Mutating a nanobody against a Chloroflexota phage protein

The target is a phage protein from Chloroflexota, or possibly one domain of it.

Target sequence: MSVQENVLRAAEDGIKTLLNQAFAEKFTFDPITVEATIDHYGEDNLNIVVVYDGDCNQLDPEKLNRVSTELASILAVFGFHNMPTESYIDKKEYPEWVALMSQAPWEQED

Starting nanobody, numbered sequentially along the chain: QVQLQESGGGLVQPGGSLRLSCAASGTISKFILMGWYRQAPGKERELVASIFISGNTYYAESVEGRFTISRDNVKNTLYLQMNSLKPEDTAMYYCRDDVRGSWGQGTQVTVSS

Modelled complex:
């Protein structure tokens, strides 16, 4: 079954809430985008991109892992059991990242 | 660990209303996602409604427009307002902390003439 709108909403609400609670306003996380994807096995999945503003050395990997685990629990409520792909992009790098992702594949890396 | 206790169930005629309550031993303002579930005899437990700490709500299609989930952070209580009840709403109703996995003991709702 394709990814339902409730799952997309829950992922967006869930990850925003979890990140803000975990990092106690040491960071801002904006924008956050959630898109339905198909993985390389042909299964439905989610791609989540989080743009952060803050000291990357304080982006504690153990807190991020806990965020991912708790997000999985939230998504399971709505019948989604795959682990989303999560990308964390430094706000300073985000314009270049957006430009790269908008190129046709043959234009990238050269 | 958090303790959850449901109340407010009972016997009601079709078209009637009930309000379920779920009292938490901890502060529910820290619960990221809370939900009401139900289990009818011979069936699996199913999600009825969920509410995020942000206030965003989600409803099963079978209850949308008839049920309203809410939370009261002062009283530390989760609610389910059930209107326009139908016989198929008959079930044991449970509240849950969806992140931590804690369940209440359940409260019976029976809709019968």
């Amino acid at each position: 079954m394709s990814v339902q709108e409730n799952v997309l909403r829950a992922a967006e609400d869930g990850i925003k809430t979890l990140l803000n609670q975990a990092f106690a306003e040491k960071f801002t996380f904006d924008p956050i985008t959630v898109e339905a994807t198909i993985d390389h096995y042909g299964e439905d999945n989610l791609n989540i991109v989080v743009v952060y503003d803050g000291d990357c050395n304080q982006l504690d990997p153990e807190k991020l892992n806990r965020v991912s685990t708790e997000l999985a629990s939230i998504l399971a409520v709505f019948g989604f059991h795959n682990m989303p792909t999560e990308s964390y992009i430094d706000k300073k790098e985000y314009p270049e990242w957006v430009a790269l992702m908008s190129q046709a594949p043959w234009e990238q890396e050269d | 660990q958090v303790q959850l206790q449901e109340s407010g169930g009972g016997l009601v005629q079709p078209g009637g209303s009930l309000r379920l309550s779920c009292a938490a031993s901890g502060t529910i303002s820290k619960f990221i996602l809370m939900g009401w579930y139900r289990q009818a005899p011979g069936k699996e437990r199913e999600l009825v409604a969920s509410i995020f700490i942000s206030g965003n709500t989600y409803y099963a299609e079978s209850v949308e427009g008839r049920f309203t989930i809410s939370r009261d952070n002062v009283k530390n209580t989760l609610y389910l307002q059930m209107n326009s009840l139908k016989p198929e709403d008959t079930a044991m109703y449970y509240c849950r902390d969806d992140v931590r996995g804690s369940w209440g003991q359940g409260t019976q709702v029976t809709v019968s003439s």

All the structures and binding effects described here are computed predictions, and none comes from a measurement at the bench.

The first candidate carries p.Tyr58Val in the nanobody's CDR2 loop. Tyr58 rests against the target's Asn6, Arg9 and Phe78, and hydrogen bonds to Asp13 and the Arg9 backbone. In silico, the candidate is about level with the starting design, which stays. Valine keeps only Asn6 and Phe78, but the binder's Leu33 and Phe52 now reach Phe78 too, perhaps making up for the lost bonds.

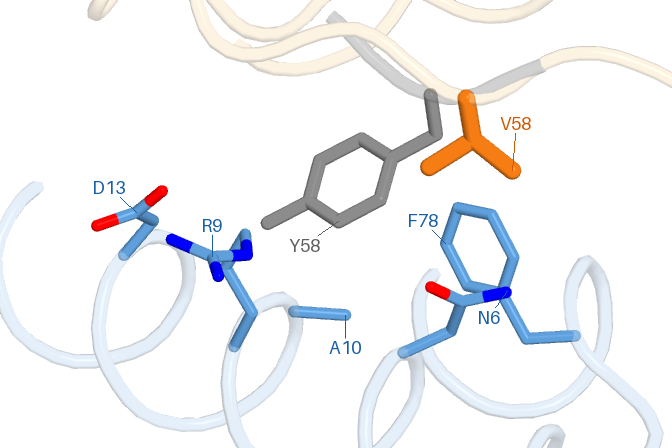
The p.Tyr58Val site, with the old side chain gray, the new one orange, and target Asn6, Arg9, Asp13 and Phe78 blue. These views use one predicted model apiece and draw its polar contacts as dashes; some don't hold up in repeat predictions, and the text doesn't count them.

Next comes p.Ile32Pro in CDR1, where isoleucine touches the target's Thr17, Leu18 and Gln21. This candidate outperforms the starting design in silico and becomes the best design so far. Proline retains Thr17 and Leu18. Elsewhere in the binder, the Lys30 backbone bonds to target Gln21, Ile53 meets target Thr17, and Phe52 meets target Phe78. Proline restricts the backbone, which may hold the loop in a shape that suits this helical surface.

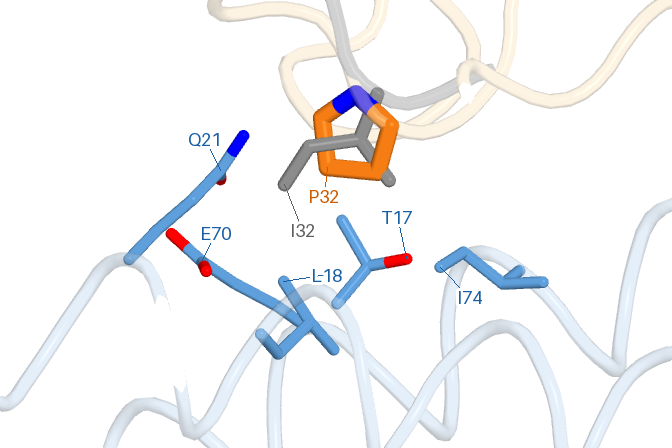
Mutation p.Ile32Pro beside target Thr17, Leu18 and Gln21.

In CDR2, p.Phe52Met and p.Thr57Phe arrive together. Phe52 lies against the target's Ala10, Asp13, Ile74 and Phe78, while Thr57 only grazes its Arg9. The pair outperforms the best design so far in silico, and both are carried forward. Met52 keeps the same partners and Phe57 brushes target Phe78. The binder's Ser54 settles against target Asp13, and its Tyr58 leaves target Asn6. Flexible methionine may fit this largely nonpolar patch more comfortably, but neither mutation can be credited alone.

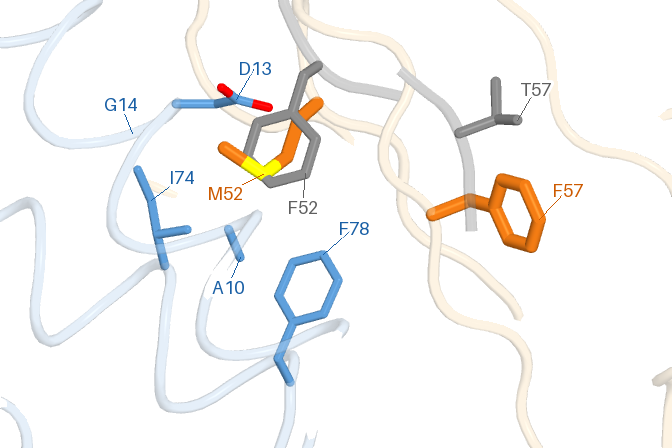
Mutations p.Phe52Met and p.Thr57Phe with target Ala10, Asp13, Ile74 and Phe78.

The mutation p.Ser50Thr adds a methyl group to a CDR2 serine that hardly reaches the target's Val77. The candidate underperforms in silico and is dropped. Threonine makes fuller contact with target Val77 and Phe78, so the added bulk may disturb how neighboring side chains fit.

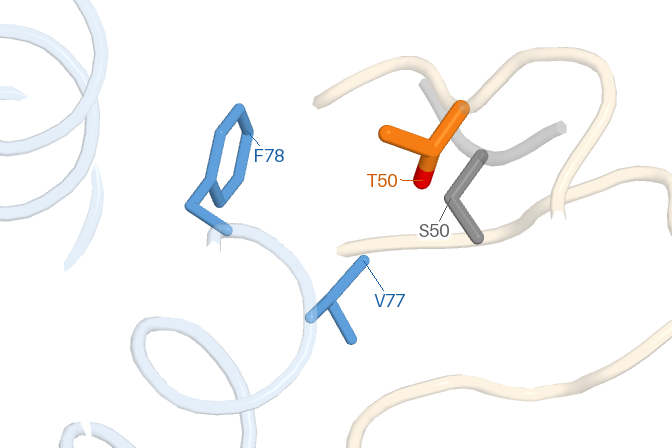
Mutation p.Ser50Thr next to target Val77 and Phe78.

With p.Ser54Ile, a branched hydrocarbon replaces a CDR2 serine that sits against the target's Asp13 and hydrogen bonds to it. It underperforms the best design so far by a wide margin in silico, and serine stays. No reliable binding arrangement is predicted. A bulky, greasy group is plausibly a poor neighbor for a charged aspartate.

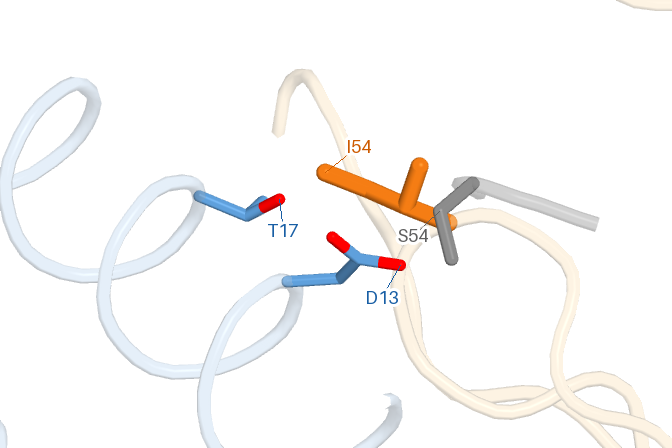
The p.Ser54Ile variant overlaid on the earlier pose, with target Asp13 and Thr17.

Another candidate combines p.Phe31Thr and p.Leu33Phe in CDR1. Phe31 skims the target's Gln21, and Leu33 nestles against its Ile74 and Val77. In silico, the pair underperforms badly and is discarded. The nanobody cannot be placed with confidence. A ring may be too large for the leucine's spot, or Phe31 may help support the loop.

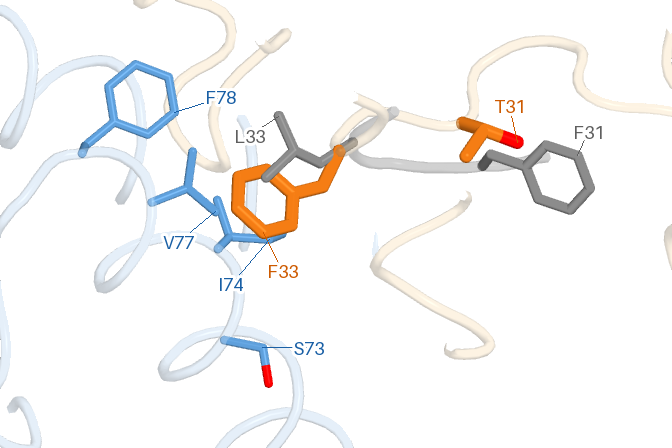
Mutations p.Phe31Thr and p.Leu33Phe laid onto the earlier pose, near target Ile74, Val77 and Phe78.

The binder's Ser54, hydrogen bonded to target Asp13, changes again with p.Ser54Tyr. This candidate greatly underperforms in silico and is not kept. Tyrosine touches Asp13 without bonding to it, and the binder's Asn56 trades its own Asp13 bond for one to the target's Asn6 backbone. Binder Leu33 does gain target Phe78. Taken with the isoleucine result, this suggests there is little room at position 54.

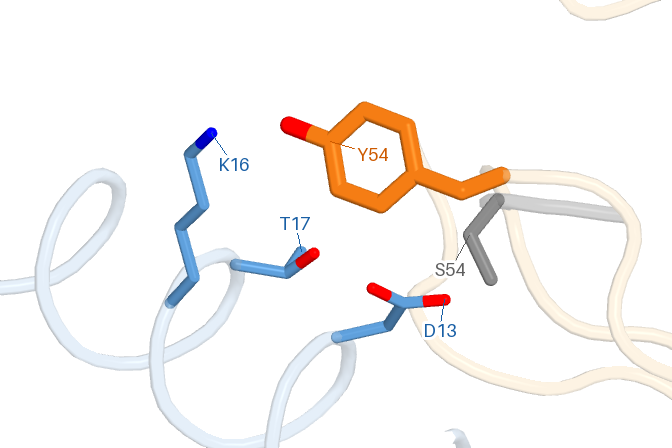
Mutation p.Ser54Tyr with target Asp13, Lys16 and Thr17.

In p.Phe57Val, valine replaces the CDR2 ring that lightly brushes the target's Phe78. The result underperforms sharply in silico, so Phe57 remains. Valine grazes target Arg9 instead, while the binder's Met52 loses the target's Ala10, Ile74 and Phe78. The ring may therefore act indirectly, by helping to position the rest of CDR2.

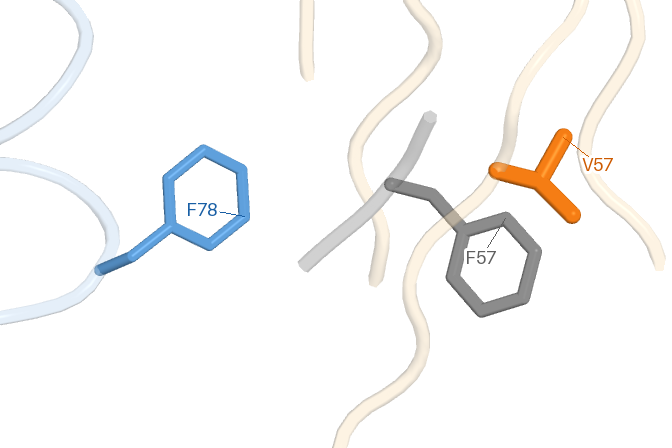
Mutation p.Phe57Val and target Phe78.

The next candidate pairs p.Phe57Ser with p.Tyr58Gln. Both old rings meet the target's Phe78, the tyrosine more fully. In silico it underperforms the best design so far, and neither mutation is retained. Ser57 finds no lasting partner, while Gln58 touches Phe78 and bonds to the target's Val77 backbone. That bond apparently does not repay the loss of the aromatic side chains.

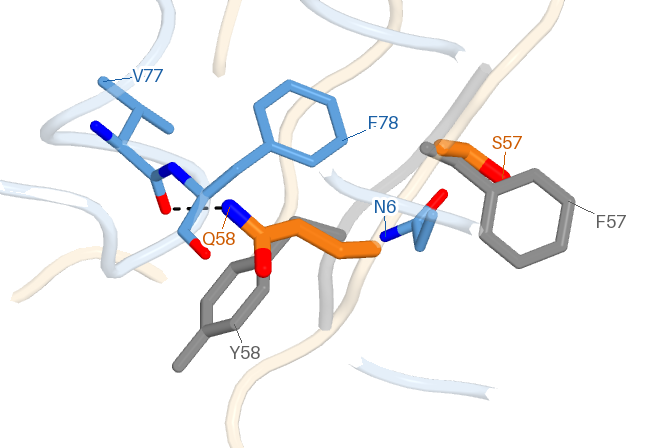
Mutations p.Phe57Ser and p.Tyr58Gln with target Asn6, Val77 and Phe78.

With p.Phe57Leu, the binder residue at the edge of target Phe78 stays hydrophobic but is no longer aromatic. The candidate underperforms heavily in silico and is set aside. Its placement on the target is uncertain, suggesting that hydrophobicity alone is not enough at position 57.

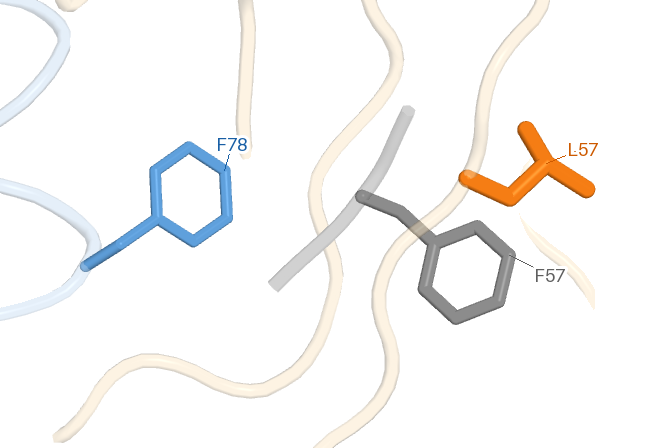
Mutation p.Phe57Leu near target Phe78.

Then come p.Met52Arg in CDR2 and p.Asp98Pro in CDR3. Met52 spans the target's Ala10, Asp13, Ile74 and Phe78, and Asp98 leans on its Val77. Together they severely underperform in silico and are dropped. No convincing complex emerges. Arginine may push a charge into a mostly nonpolar patch, or proline may distort CDR3.

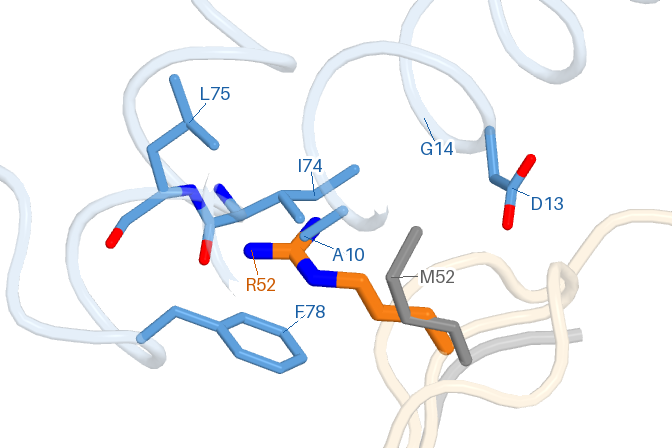
Mutation p.Met52Arg overlaid on the earlier pose, among target Ala10, Asp13, Ile74 and Phe78.

The mutations p.Leu33Asp and p.Asp98His alter binder residues that both touch the target's Val77, with Leu33 also against its Ile74. In silico, this candidate also underperforms by a long way and is discarded. There is no trustworthy arrangement to inspect. Burying aspartate against hydrocarbon is a likely cost, though the histidine could contribute.

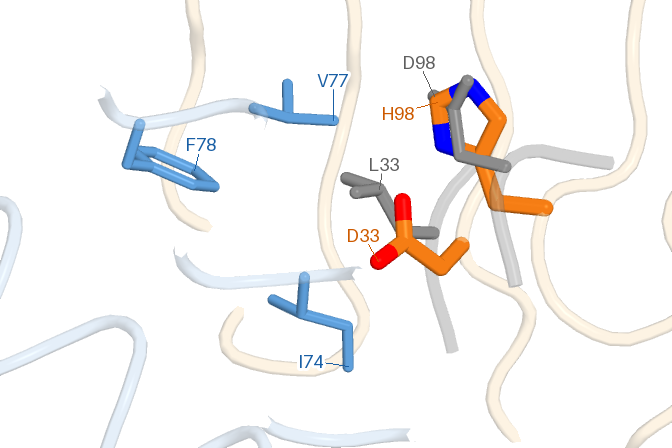
Mutations p.Leu33Asp and p.Asp98His laid onto the earlier pose, with target Ile74, Val77 and Phe78.

The mutation p.Phe57Tyr adds a hydroxyl to the binder ring that skims target Phe78. It roughly ties with the best design so far in silico, and phenylalanine stays. Tyrosine makes the same light contact. That contact explains little, but the contrast with valine and leucine points to a preference for an aromatic ring.

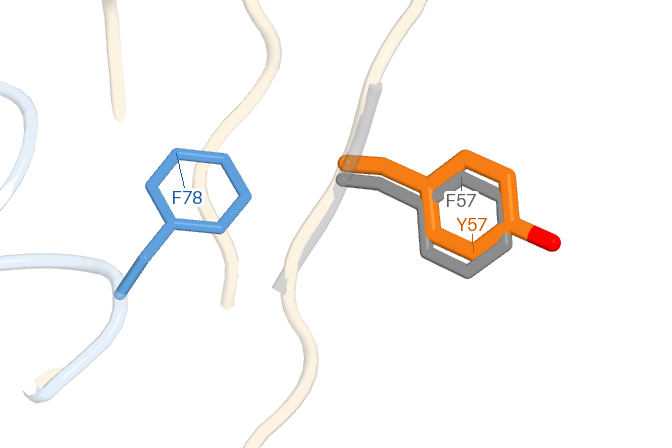
Mutation p.Phe57Tyr beside target Phe78.

Now p.Tyr58Val returns, in a binder carrying Pro32, Met52 and Phe57, where Tyr58 contacts only the target's Phe78. This time it outperforms in silico and becomes the best design so far. Valine keeps Phe78, and the binder's framework Leu47 gains target Val77, although its Ser54 loses the hydrogen bond to target Asp13. With tyrosine's original bonds already gone, a smaller side chain probably costs little and may let the surfaces settle closer.

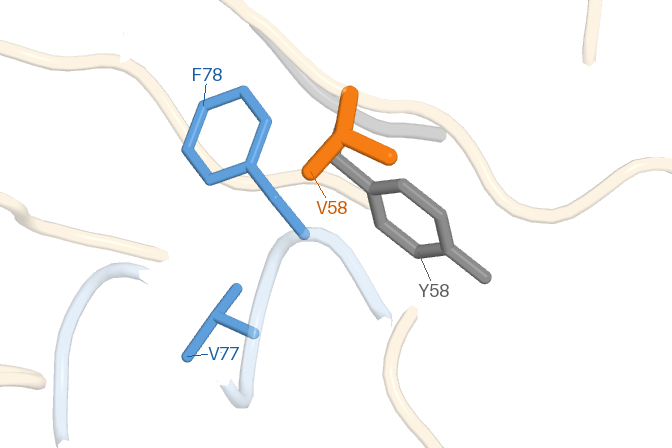
Mutation p.Tyr58Val with target Val77 and Phe78.

Back in CDR1, p.Pro32Ala replaces the proline resting on the target's Thr17 and Leu18. The candidate underperforms markedly in silico, so proline is retained. Alanine has no consistent target contact, and the nanobody shifts position. It likely provides neither the contact surface nor the backbone restraint of the ring.

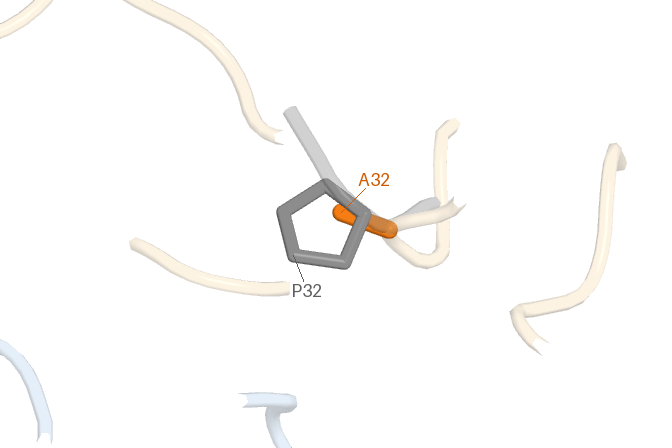
The p.Pro32Ala site, with the old binder laid onto the new pose.

With p.Pro32Leu, a larger side chain faces the same target residues, Thr17 and Leu18. In silico it underperforms the best design so far and is not adopted. Leucine keeps both and adds the target's Gly14 and Ile74, while binder Met52 loses Ile74. Binder Ser54 regains its bond to target Asp13, and binder Val58 reaches target Val77. Proline's shape seems to matter more than these extra contacts.

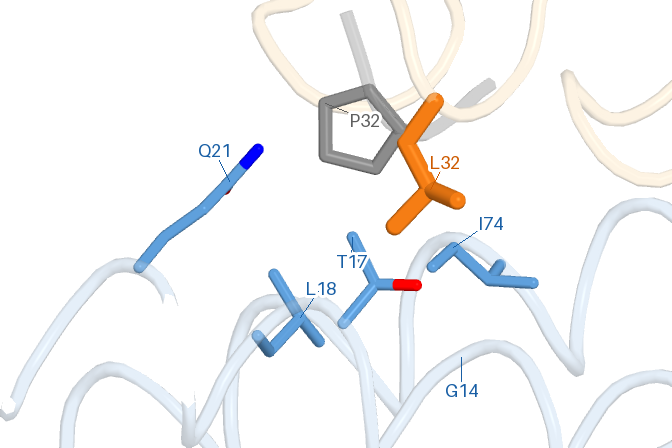
Mutation p.Pro32Leu among target Gly14, Thr17, Leu18 and Ile74.

Another pairing is p.Leu33Gly with p.Phe57Pro. Leu33 by now lies against the target's Ile74, Val77 and Phe78, and Phe57 just reaches Phe78. The combination strongly underperforms in silico and is dropped. The prediction settles on no dependable complex. Glycine removes a hydrophobic anchor and proline replaces the CDR2 aromatic ring, so either could be responsible.

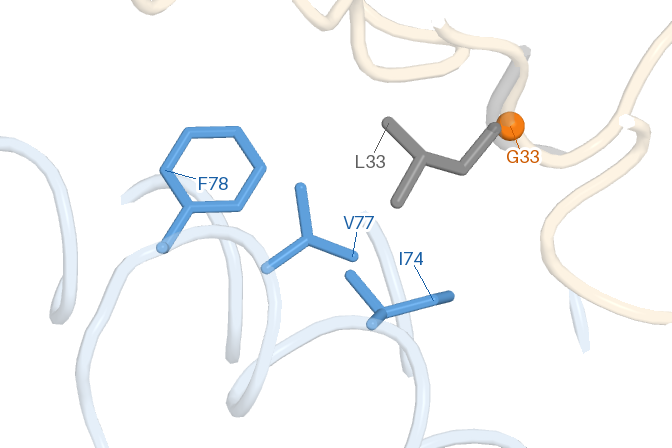
Mutation p.Leu33Gly overlaid on the earlier pose, with target Ile74, Val77 and Phe78.

The mutations p.Val58Phe and p.Val99Tyr enlarge two binder valines. Val58 touches the target's Phe78, and Val99 in CDR3 touches its Glu70 and Ile74. In silico, the candidate underperforms by a large margin, and both valines stay. How it would sit on the target is unclear. Crowding is plausible, perhaps at position 99, since earlier designs accommodate a ring at 58, but the effects are not separated.

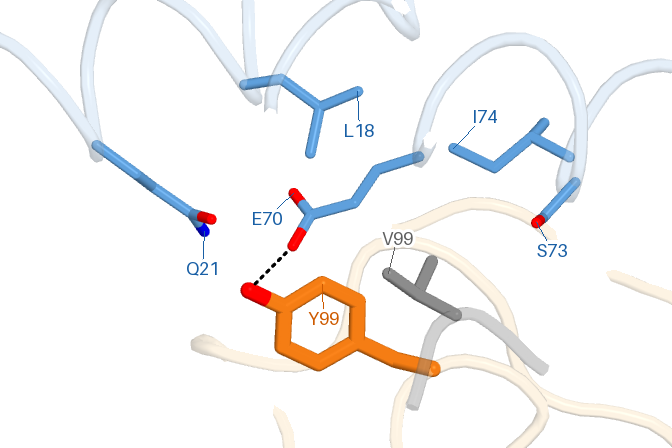
Mutation p.Val99Tyr with target Glu70, Ser73 and Ile74.

The best design overall carries p.Ile32Pro, p.Phe52Met, p.Thr57Phe and p.Tyr58Val. It far outperforms the starting nanobody in silico, and its interface is predicted with confidence.

Final sequence: QVQLQESGGGLVQPGGSLRLSCAASGTISKFPLMGWYRQAPGKERELVASIMISGNFVYAESVEGRFTISRDNVKNTLYLQMNSLKPEDTAMYYCRDDVRGSWGQGTQVTVSS

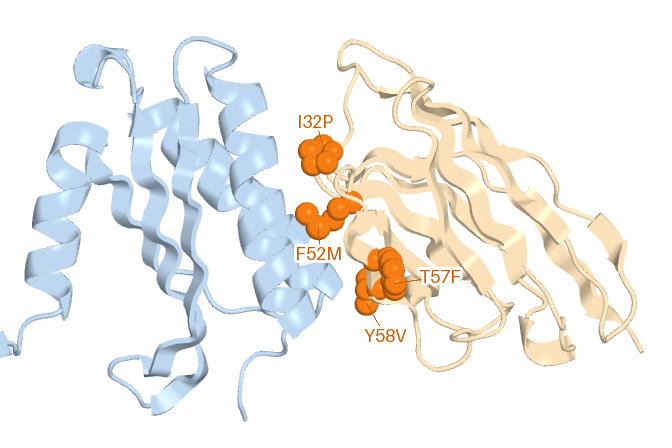
The whole final complex, with the target pale blue, the binder pale orange and the changed side chains as orange spheres.

The predictions favor a binder that covers the target's helical Ile74, Val77 and Phe78 patch with moderately sized hydrophobic side chains. The binder's Leu33, Leu47, Met52, Val58 and Val99 supply these, with its Asp98 also resting on Val77. At the target's Thr17 and Leu18, they favor a rigid proline at binder position 32, joined on Thr17 by binder Ile53. Target Asp13 is best met by small polar residues, here the binder's Ser54 and hydrogen-bonding Asn56. Binder position 57 does best with an aromatic ring, despite making little direct contact.

The predictions argue against added bulk at binder positions 50 and 54, and against giving up the proline at 32 or the aromatic ring at 57. Charge at 33 or 52, glycine or phenylalanine at 33, replacements at 98 and a large ring at 99 also look unfavorable, although that evidence comes only from paired mutations.